Client: My target is Xaa-Pro aminopeptidase from Thermoprotei: MLDKIKENYDAVYLTNPTNIFYLTNVSIISTERPFALIIPVNGSPIAFSPSVEKNHIEYRNSMGGGIISNFYYYFDYPGEVHPLNKVVDLIKELKIKSIALDNPLGANPIWGYKGPNLSELLKKEGINVGKVEDLINEMRLIKSEEEIELIRESGKWASRAIRVAMDLIQENKWDWEIAIDASKQVLHEMNKNFSPYLPLRESIGLIVGFRGQVGEFSSYPHALVSERAIRKGDVLGIGSGPEIGGYYSELERTLIYGKPSEKVLNYFNKMLELRKEAFDTLRPNIKASDVDKAVMEKAKKLKVEEFIRHHTGHGLGLEGHEPPFLDVGYDVILKPGMVVSIEPGIYNDYGGFRHSDTVLITKNGNELLTNFPDEDLII

The starting design is a 68-residue minibinder: GFNFQYEGPWTPEVEKAFEEYLENITEEDRERNQKRAGKLERKIPLKALLELLGYDHEELQKKLAAVD

The two are predicted to dock like this:
Amino acid sequence: MLDKIKENYDAVYLTNPTNIFYLTNVSIISTERPFALIIPVNGSPIAFSPSVEKNHIEYRNSMGGGIISNFYYYFDYPGEVHPLNKVVDLIKELKIKSIALDNPLGANPIWGYKGPNLSELLKKEGINVGKVEDLINEMRLIKSEEEIELIRESGKWASRAIRVAMDLIQENKWDWEIAIDASKQVLHEMNKNFSPYLPLRESIGLIVGFRGQVGEFSSYPHALVSERAIRKGDVLGIGSGPEIGGYYSELERTLIYGKPSEKVLNYFNKMLELRKEAFDTLRPNIKASDVDKAVMEKAKKLKVEEFIRHHTGHGLGLEGHEPPFLDVGYDVILKPGMVVSIEPGIYNDYGGFRHSDTVLITKNGNELLTNFPDEDLII
Amino acid sequence: GFNFQYEGPWTPEVEKAFEEYLENITEEDRERNQKRAGKLERKIPLKALLELLGYDHEELQKKLAAVD
């Protein structure tokens, strides 16, 4: 469909906030209210916005250099006439006869509300409809030098954040209070450095992730809560990757509070061996699946295959999780400029053992964008 | 790039250097860091998208593969 028609498109229609930010530097928050940029191939972007966002989107446009030339506002949804029906009228008024959408629904709904299907509405009016999401996804896979710089800066702050959090770990303290206190300190430092620190795409949240990976609960890769405070001998999972200029990183460390048992130390070291296998394999011009396969073969040799609960890694950048996937089922060829996490993990009755780092694929190998000590993490 | 740079892992030496950097940071440093973290510095790929939109899938893959 796209290949047969796309060379004749009059405009692009974008409703996904990540795509909008990627392509224009205009940051918005996705809600159940339809929002879109209509970008004529030979003209300036036009915004279609709920009125509730009027002051905010006009400000965001000015911050981004004023790229949006016109704003069309609607009151709310579903209204007497649904906003997506109104956007059809706007597209017709603009004399657009062929348009490529990033989402065929014409909205990026969250919380389950969708409204009418924009692609179907446009087709009923004789407008040719294509898709642009795959092209945007292909472009986002290869990070520019500017994007890599933002991710690397996130990694620097992630390293600072982990260091600050480690200094606050203490017997009988709770994971959540350490996360809050470390995050407060790092946010003040970020405000001092950036004057102020301005996340562009989300509200300010915790800079340090320390949420339930304490002792036996560290064996839950995505723990929600610890049921107790920290004790000597606990295996701890802690992370960070704050937004810088719209981009994220991922840095996670397994720490051991107090003297580890022989079993805990053994599994920690086996996790480091899986990690080394991943780094030794990660390079351009191989399948993403080959990295995961190498790690799984190493896990068999170390007799820890039964404790593996997830693939080796995933892409990141504008989102914390995006393609490519370092997974046995994902055969995409790795190329220079791709950015992935490396995070093999071991989870059993002795704890959870996972380090994660953000890694750039280079022409000759790979480069750490997060860089924090990975050994001797007994505190 | 950003004002504070370091090589290798986040060691105690890097930590001390970072703390000294923050203690001595100037208003000019802050302004430069703010600009780099803000969206005004990143070049947007909108023109590239619009140019690529006119190609079929096979030609598109060739153009994307040509990026060094």

Where does it sit?

Consultant: Its opening loop and first helix lie against target K156, R160, N193 and N371. Its second helix runs past target F194 to a hydrophobic patch around L23 and M139. All structures here, and all verdicts on stronger, weaker or unchanged binding, are computed rather than measured. Each candidate is compared with the template, the best design so far.

Client: What does E19S+L53W do?

Consultant: It gives a poorer predicted binder. Serine in the first helix gives up the salt bridge to target R160. Tryptophan in the second keeps target Y9 and trades V132 for I5, V12 and V41. Either substitution could be responsible.

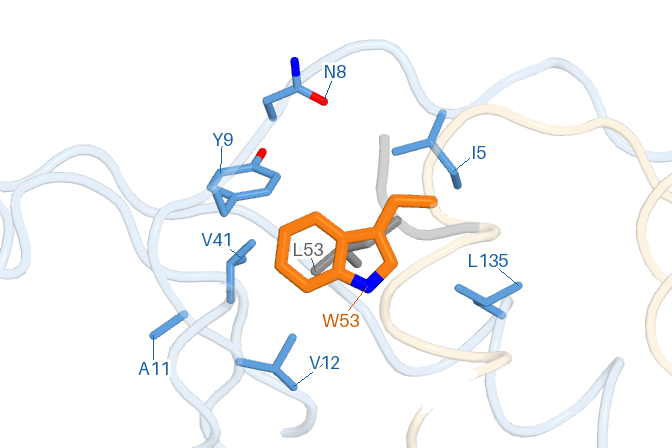
L53W near target I5, Y9, V12 and V41, with the old side chain gray, the new one orange and target residues blue. The close-ups each come from a single predicted structure, whose polar contacts are dashed; some don't hold up in repeat predictions, and the text doesn't count them.

Client: And E15D?

Consultant: This is a better predicted binder and becomes the template. The shorter acid in the first helix keeps the salt bridge to target R160 and the contact with R163, but is no longer close to target D167. Less repulsion between like charges may explain the gain.

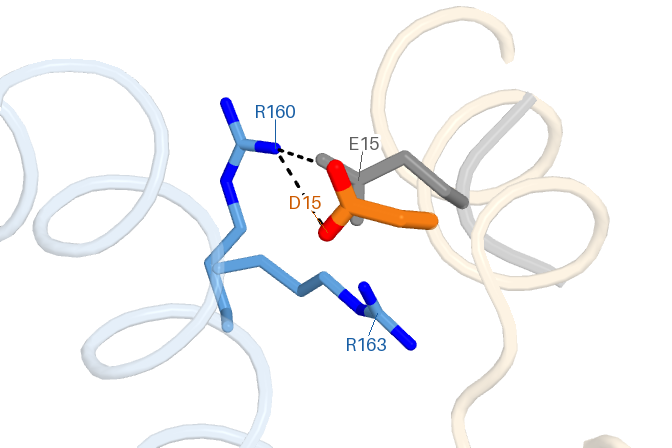
E15D beside target R160 and R163.

Client: What about F2M+Y55K?

Consultant: Predicted binding is about level, so the template stays. Methionine in the opening loop keeps target E153 but leaves E149, L150 and F194, while loop residue 55 lets go of target K6. New backbone hydrogen bonds from binder G1 may compensate.

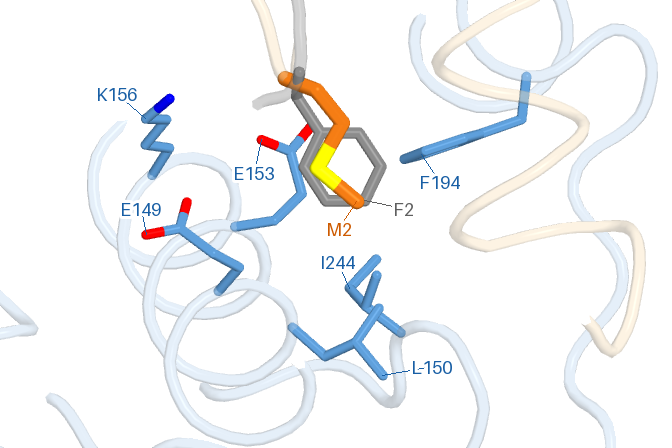
F2M among target E149, L150, E153 and F194.

Client: How does P9I+G38A+E41Q+I44F fare?

Consultant: It is a far poorer predicted binder and cannot be placed reliably on the target. In the template, binder P9 rests against target N371, F372 and P373, and binder I44 against target L23, T24 and N25. The other positions make little contact, but no substitution can be singled out.

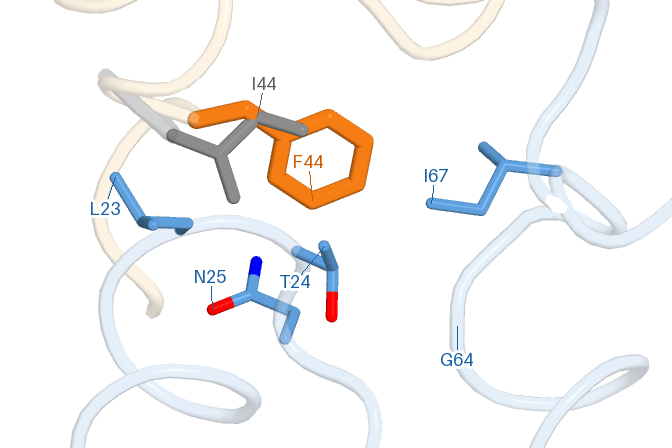
I44F with target L23, T24 and N25.

Client: What happens with A37K?

Consultant: The candidate is a poorer predicted binder. This second-helix position still touches target F194 but loses its backbone hydrogen bond to G245. The binder shifts, and its R42 loses contacts too, suggesting that lysine fits this arrangement less easily than the small alanine.

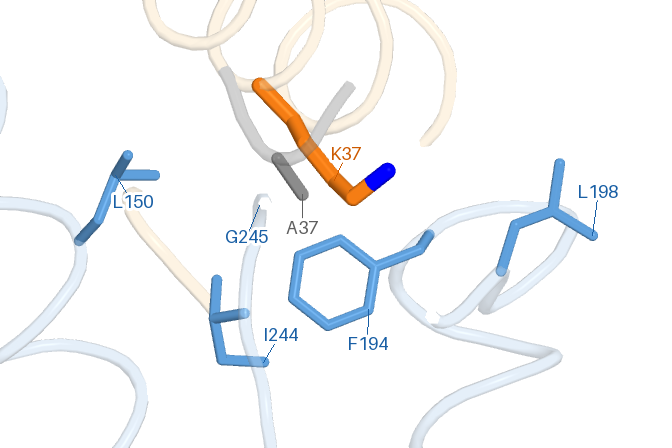
A37K near target F194 and G245.

Client: And Y6E+Y21F?

Consultant: That pair makes a much poorer predicted binder. Glutamate in the opening loop fails to keep tyrosine's contact with target K156, despite the complementary charge. Phenylalanine in the first helix lacks a hydroxyl, and the hydrogen bond to target N193 disappears. Binder F2 also loses packing, so the cost may be shared.

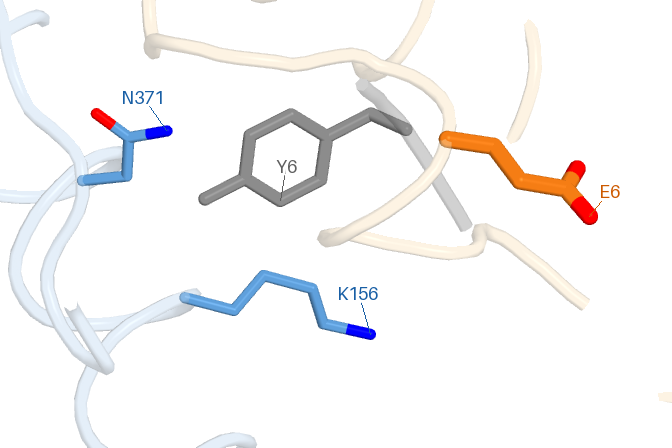
Y6E with target K156 and N371.

Client: What comes of L22Q+L50F?

Consultant: A far poorer predicted binder. Glutamine in the first helix keeps leucine's contacts and adds hydrogen bonds to target E189 and N193. Phenylalanine in the second keeps target I39 and V41 and adds V12. These contacts do not explain the drop.

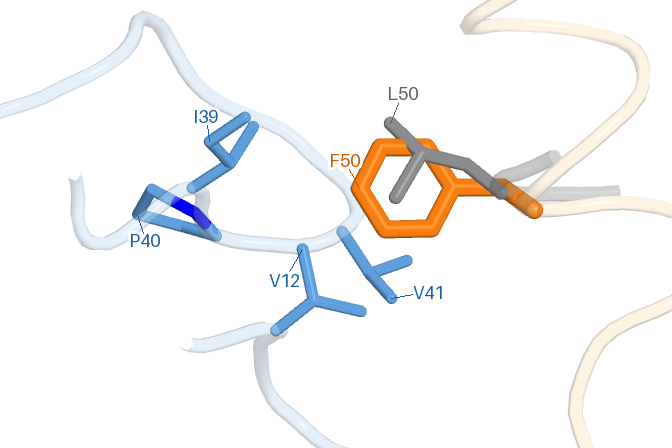
L50F beside target V12, I39 and V41.

Client: How about D15P+E23D+R36A+E41H?

Consultant: It is a much poorer predicted binder, with no dependable model of the complex. Binder D15 forms a salt bridge with target R160 in the template, whereas the other three only graze the target. Proline removes that charge and may disturb the first helix, though its effect is not isolated.

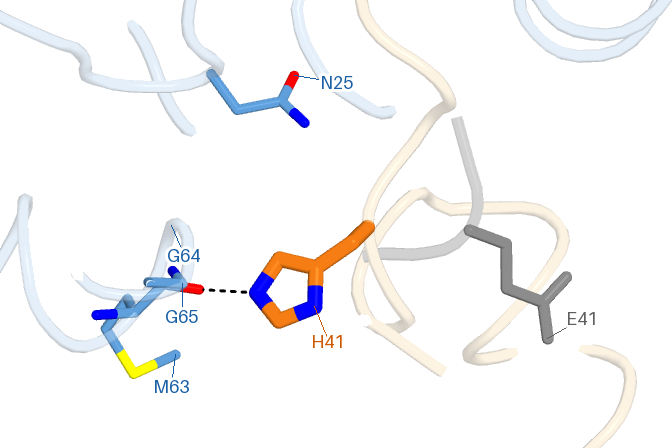
E41H near target N25, M63 and G64.

Client: And N33R+L49W?

Consultant: This candidate is a far poorer predicted binder. Both lie in the second helix. Arginine keeps the hydrogen bonds to target N193 but loses packing there and on F194. Tryptophan gains target I39 while leaving V132 and L135. The binder moves, perhaps to accommodate the added bulk.

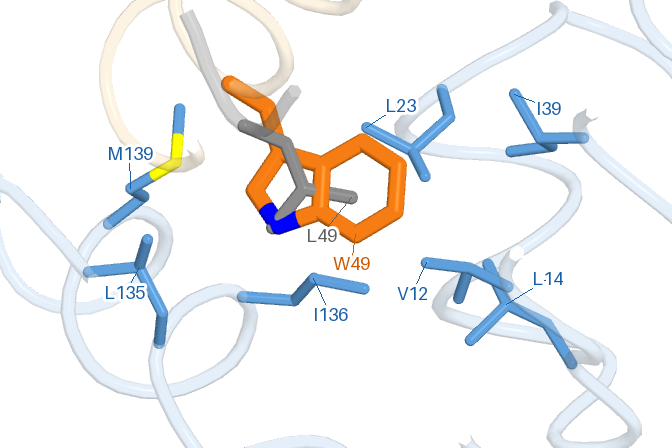
L49W among target L23, I39, I136 and M139.

Client: What does P45W+H57Y give?

Consultant: A better predicted binder, which becomes the template. In the second helix, proline touches target Y22, L23 and M139, while tryptophan covers L23, T24, N25 and I67. The loop tyrosine makes no lasting contact. The binder repositions, its G1 gaining hydrogen bonds and its R42 losing some. The broad ring may help, but the substitutions are not separated.

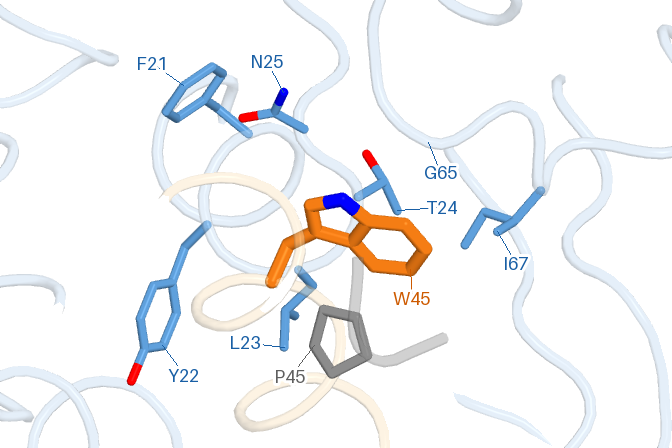
P45W near target L23, T24, N25 and I67, with the old binder overlaid on the new pose.

Client: What about P12E+R30K+A37K+E51Q?

Consultant: Together they make a better predicted binder, and all carry forward. Binder E12 has less contact with target R163 than proline does. In the second helix, K30 stays against target K192 and S195 without arginine's hydrogen bonds, and binder Q51 adds target M139 to L2. Binder K37 only brushes the surface, but alanine has no steady contact to lose in this template, which may be why lysine is now tolerated. Binder K47 also replaces K43 in a salt bridge to target E146. The source of the gain is unclear.

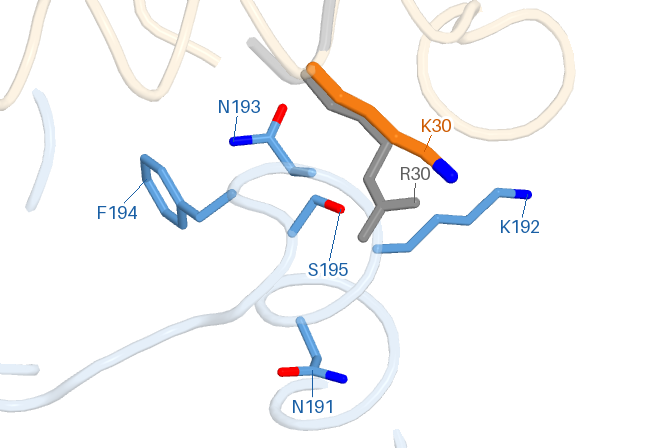
R30K beside target K192, F194 and S195.

Client: And G1V+I25Y+Q34Y+K43R?

Consultant: The result is a far poorer predicted binder whose placement is uncertain. In the template, binder G1 hydrogen-bonds to target E153, K156 and N193, while binder I25, Q34 and K43 meet target K192, F194 and E146 respectively. Every replacement is larger, so crowding is plausible.

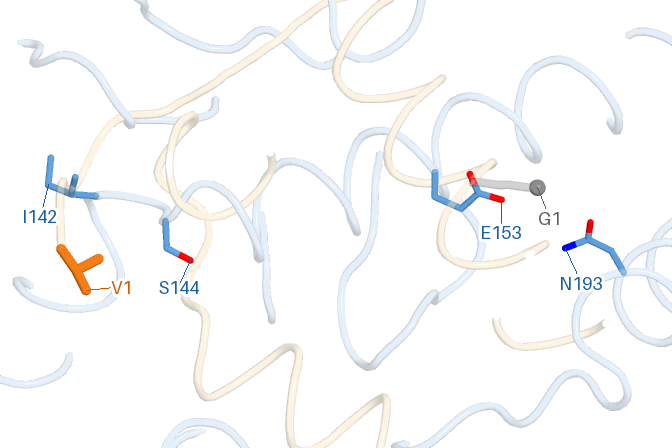
G1V near target E153 and N193, with the variant overlaid on the earlier pose.

Client: How does W45Q+E59A compare?

Consultant: It is a comparable predicted binder, and the template is kept. Glutamine retains target L23 and I67 and hydrogen-bonds to the backbone of T24 and G64, so polar contacts may stand in for ring packing. Position 59, in the third helix, has no stable contact either way.

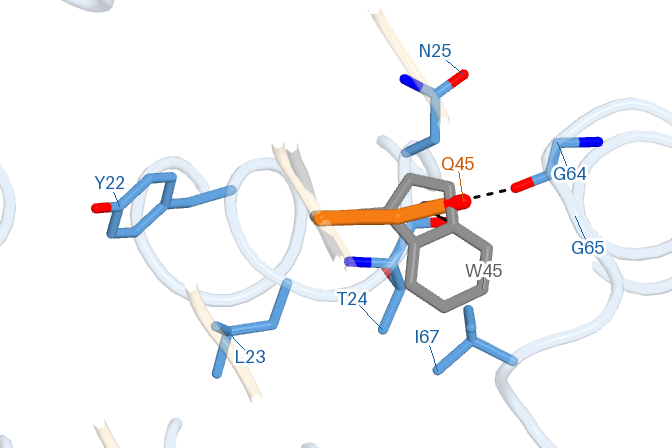
W45Q with target L23, T24, G64 and I67.

Client: What does I25K do?

Consultant: On its own it makes a far poorer predicted binder. Isoleucine, in the loop between the first two helices, nestles against target K192 and N193. Lysine loses that contact, the pose changes, and binder Y21 loses its hydrogen bond to target N193. Lost packing and repulsion from target K192 are both plausible causes.

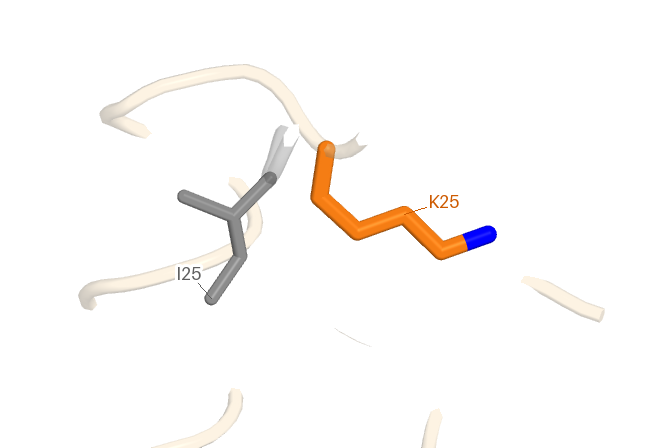
I25K, with the old binder overlaid on the new pose and no target residue near enough to draw.

Client: And L52W?

Consultant: It is a poorer predicted binder. Leucine in the second helix touches target L23 and M139; tryptophan keeps both and reaches others, including I5, V12 and I136. However, binder L53 loses target I39, and binder E19 loses packing against target R160. The extra bulk may cost fit elsewhere.

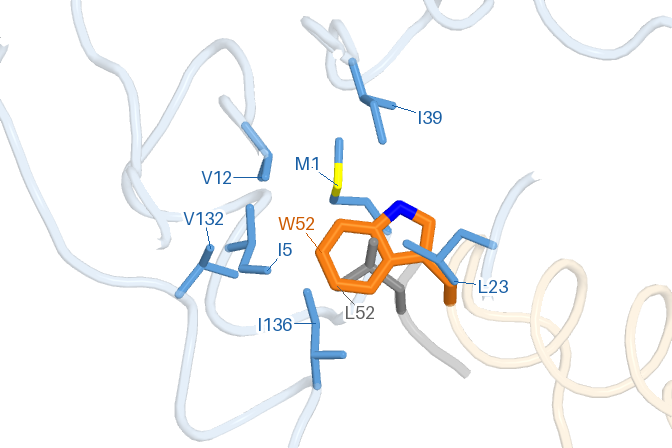
L52W among target I5, V12, L23 and I136.

Client: What about R36Y+L53E?

Consultant: A much poorer predicted binder results. Along the second helix, tyrosine trades a salt bridge with target E149 for packing on L150, E153 and F194, while glutamate loses leucine's contact with target I39. The binder shifts. Charge probably suits that hydrophobic patch badly, though either substitution could matter.

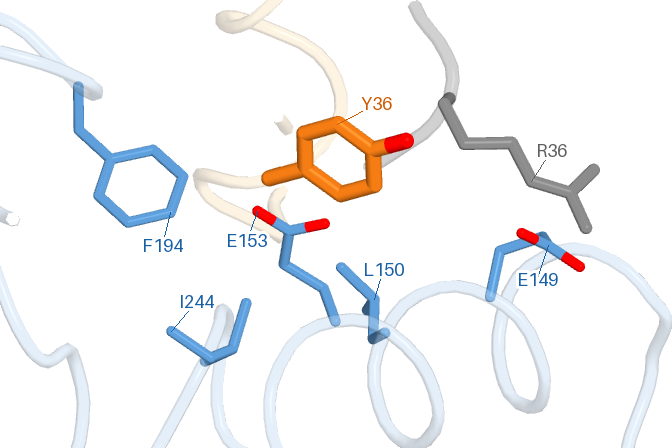
R36Y near target E149, L150, E153 and F194, with the old binder overlaid on the new pose.

Client: Which design is best overall?

Consultant: The one carrying P12E+E15D+R30K+A37K+P45W+E51Q+H57Y, a far better predicted binder than the start, with a confidently modelled interface: GFNFQYEGPWTEEVDKAFEEYLENITEEDKERNQKRKGKLERKIWLKALLQLLGYDYEELQKKLAAVD

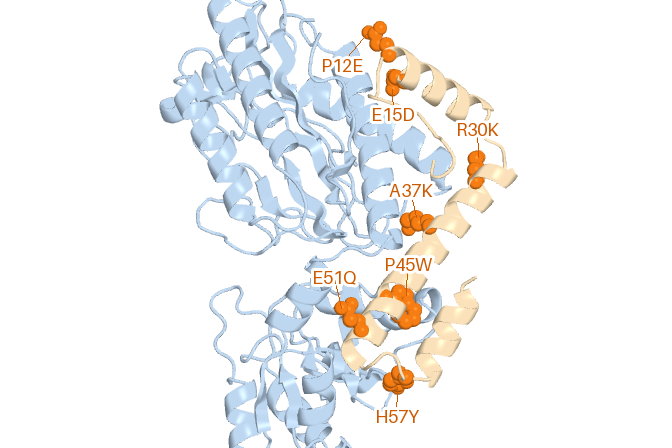
The final complex, with the target pale blue, the binder pale orange and side chains that differ from the start as orange spheres.

Client: So what does this target want from a binder?

Consultant: The clearest lessons come from single substitutions. The predictions favor a short acid at binder position 15 beside target R160, isoleucine over lysine at 25 against target K192 and N193, and leucine over tryptophan at 52 beside target L23 and M139.

Combined substitutions suggest, less firmly, keeping binder Y6 against target K156, binder Y21 hydrogen-bonded to target N193, and binder E19 and R36 paired with target R160 and E149. Binder L49 and L53 supply moderately sized hydrophobic side chains, while position 45 appears to accept either tryptophan or glutamine. Binder W10 and F18 provide aromatic packing around target R160, though no candidate varies them.

The predictions argue against putting charge at binder positions that pack, such as 6, 25 and 53, and against enlarging the leucines from 49 to 53. Touching more of the target does not by itself make a better predicted binder.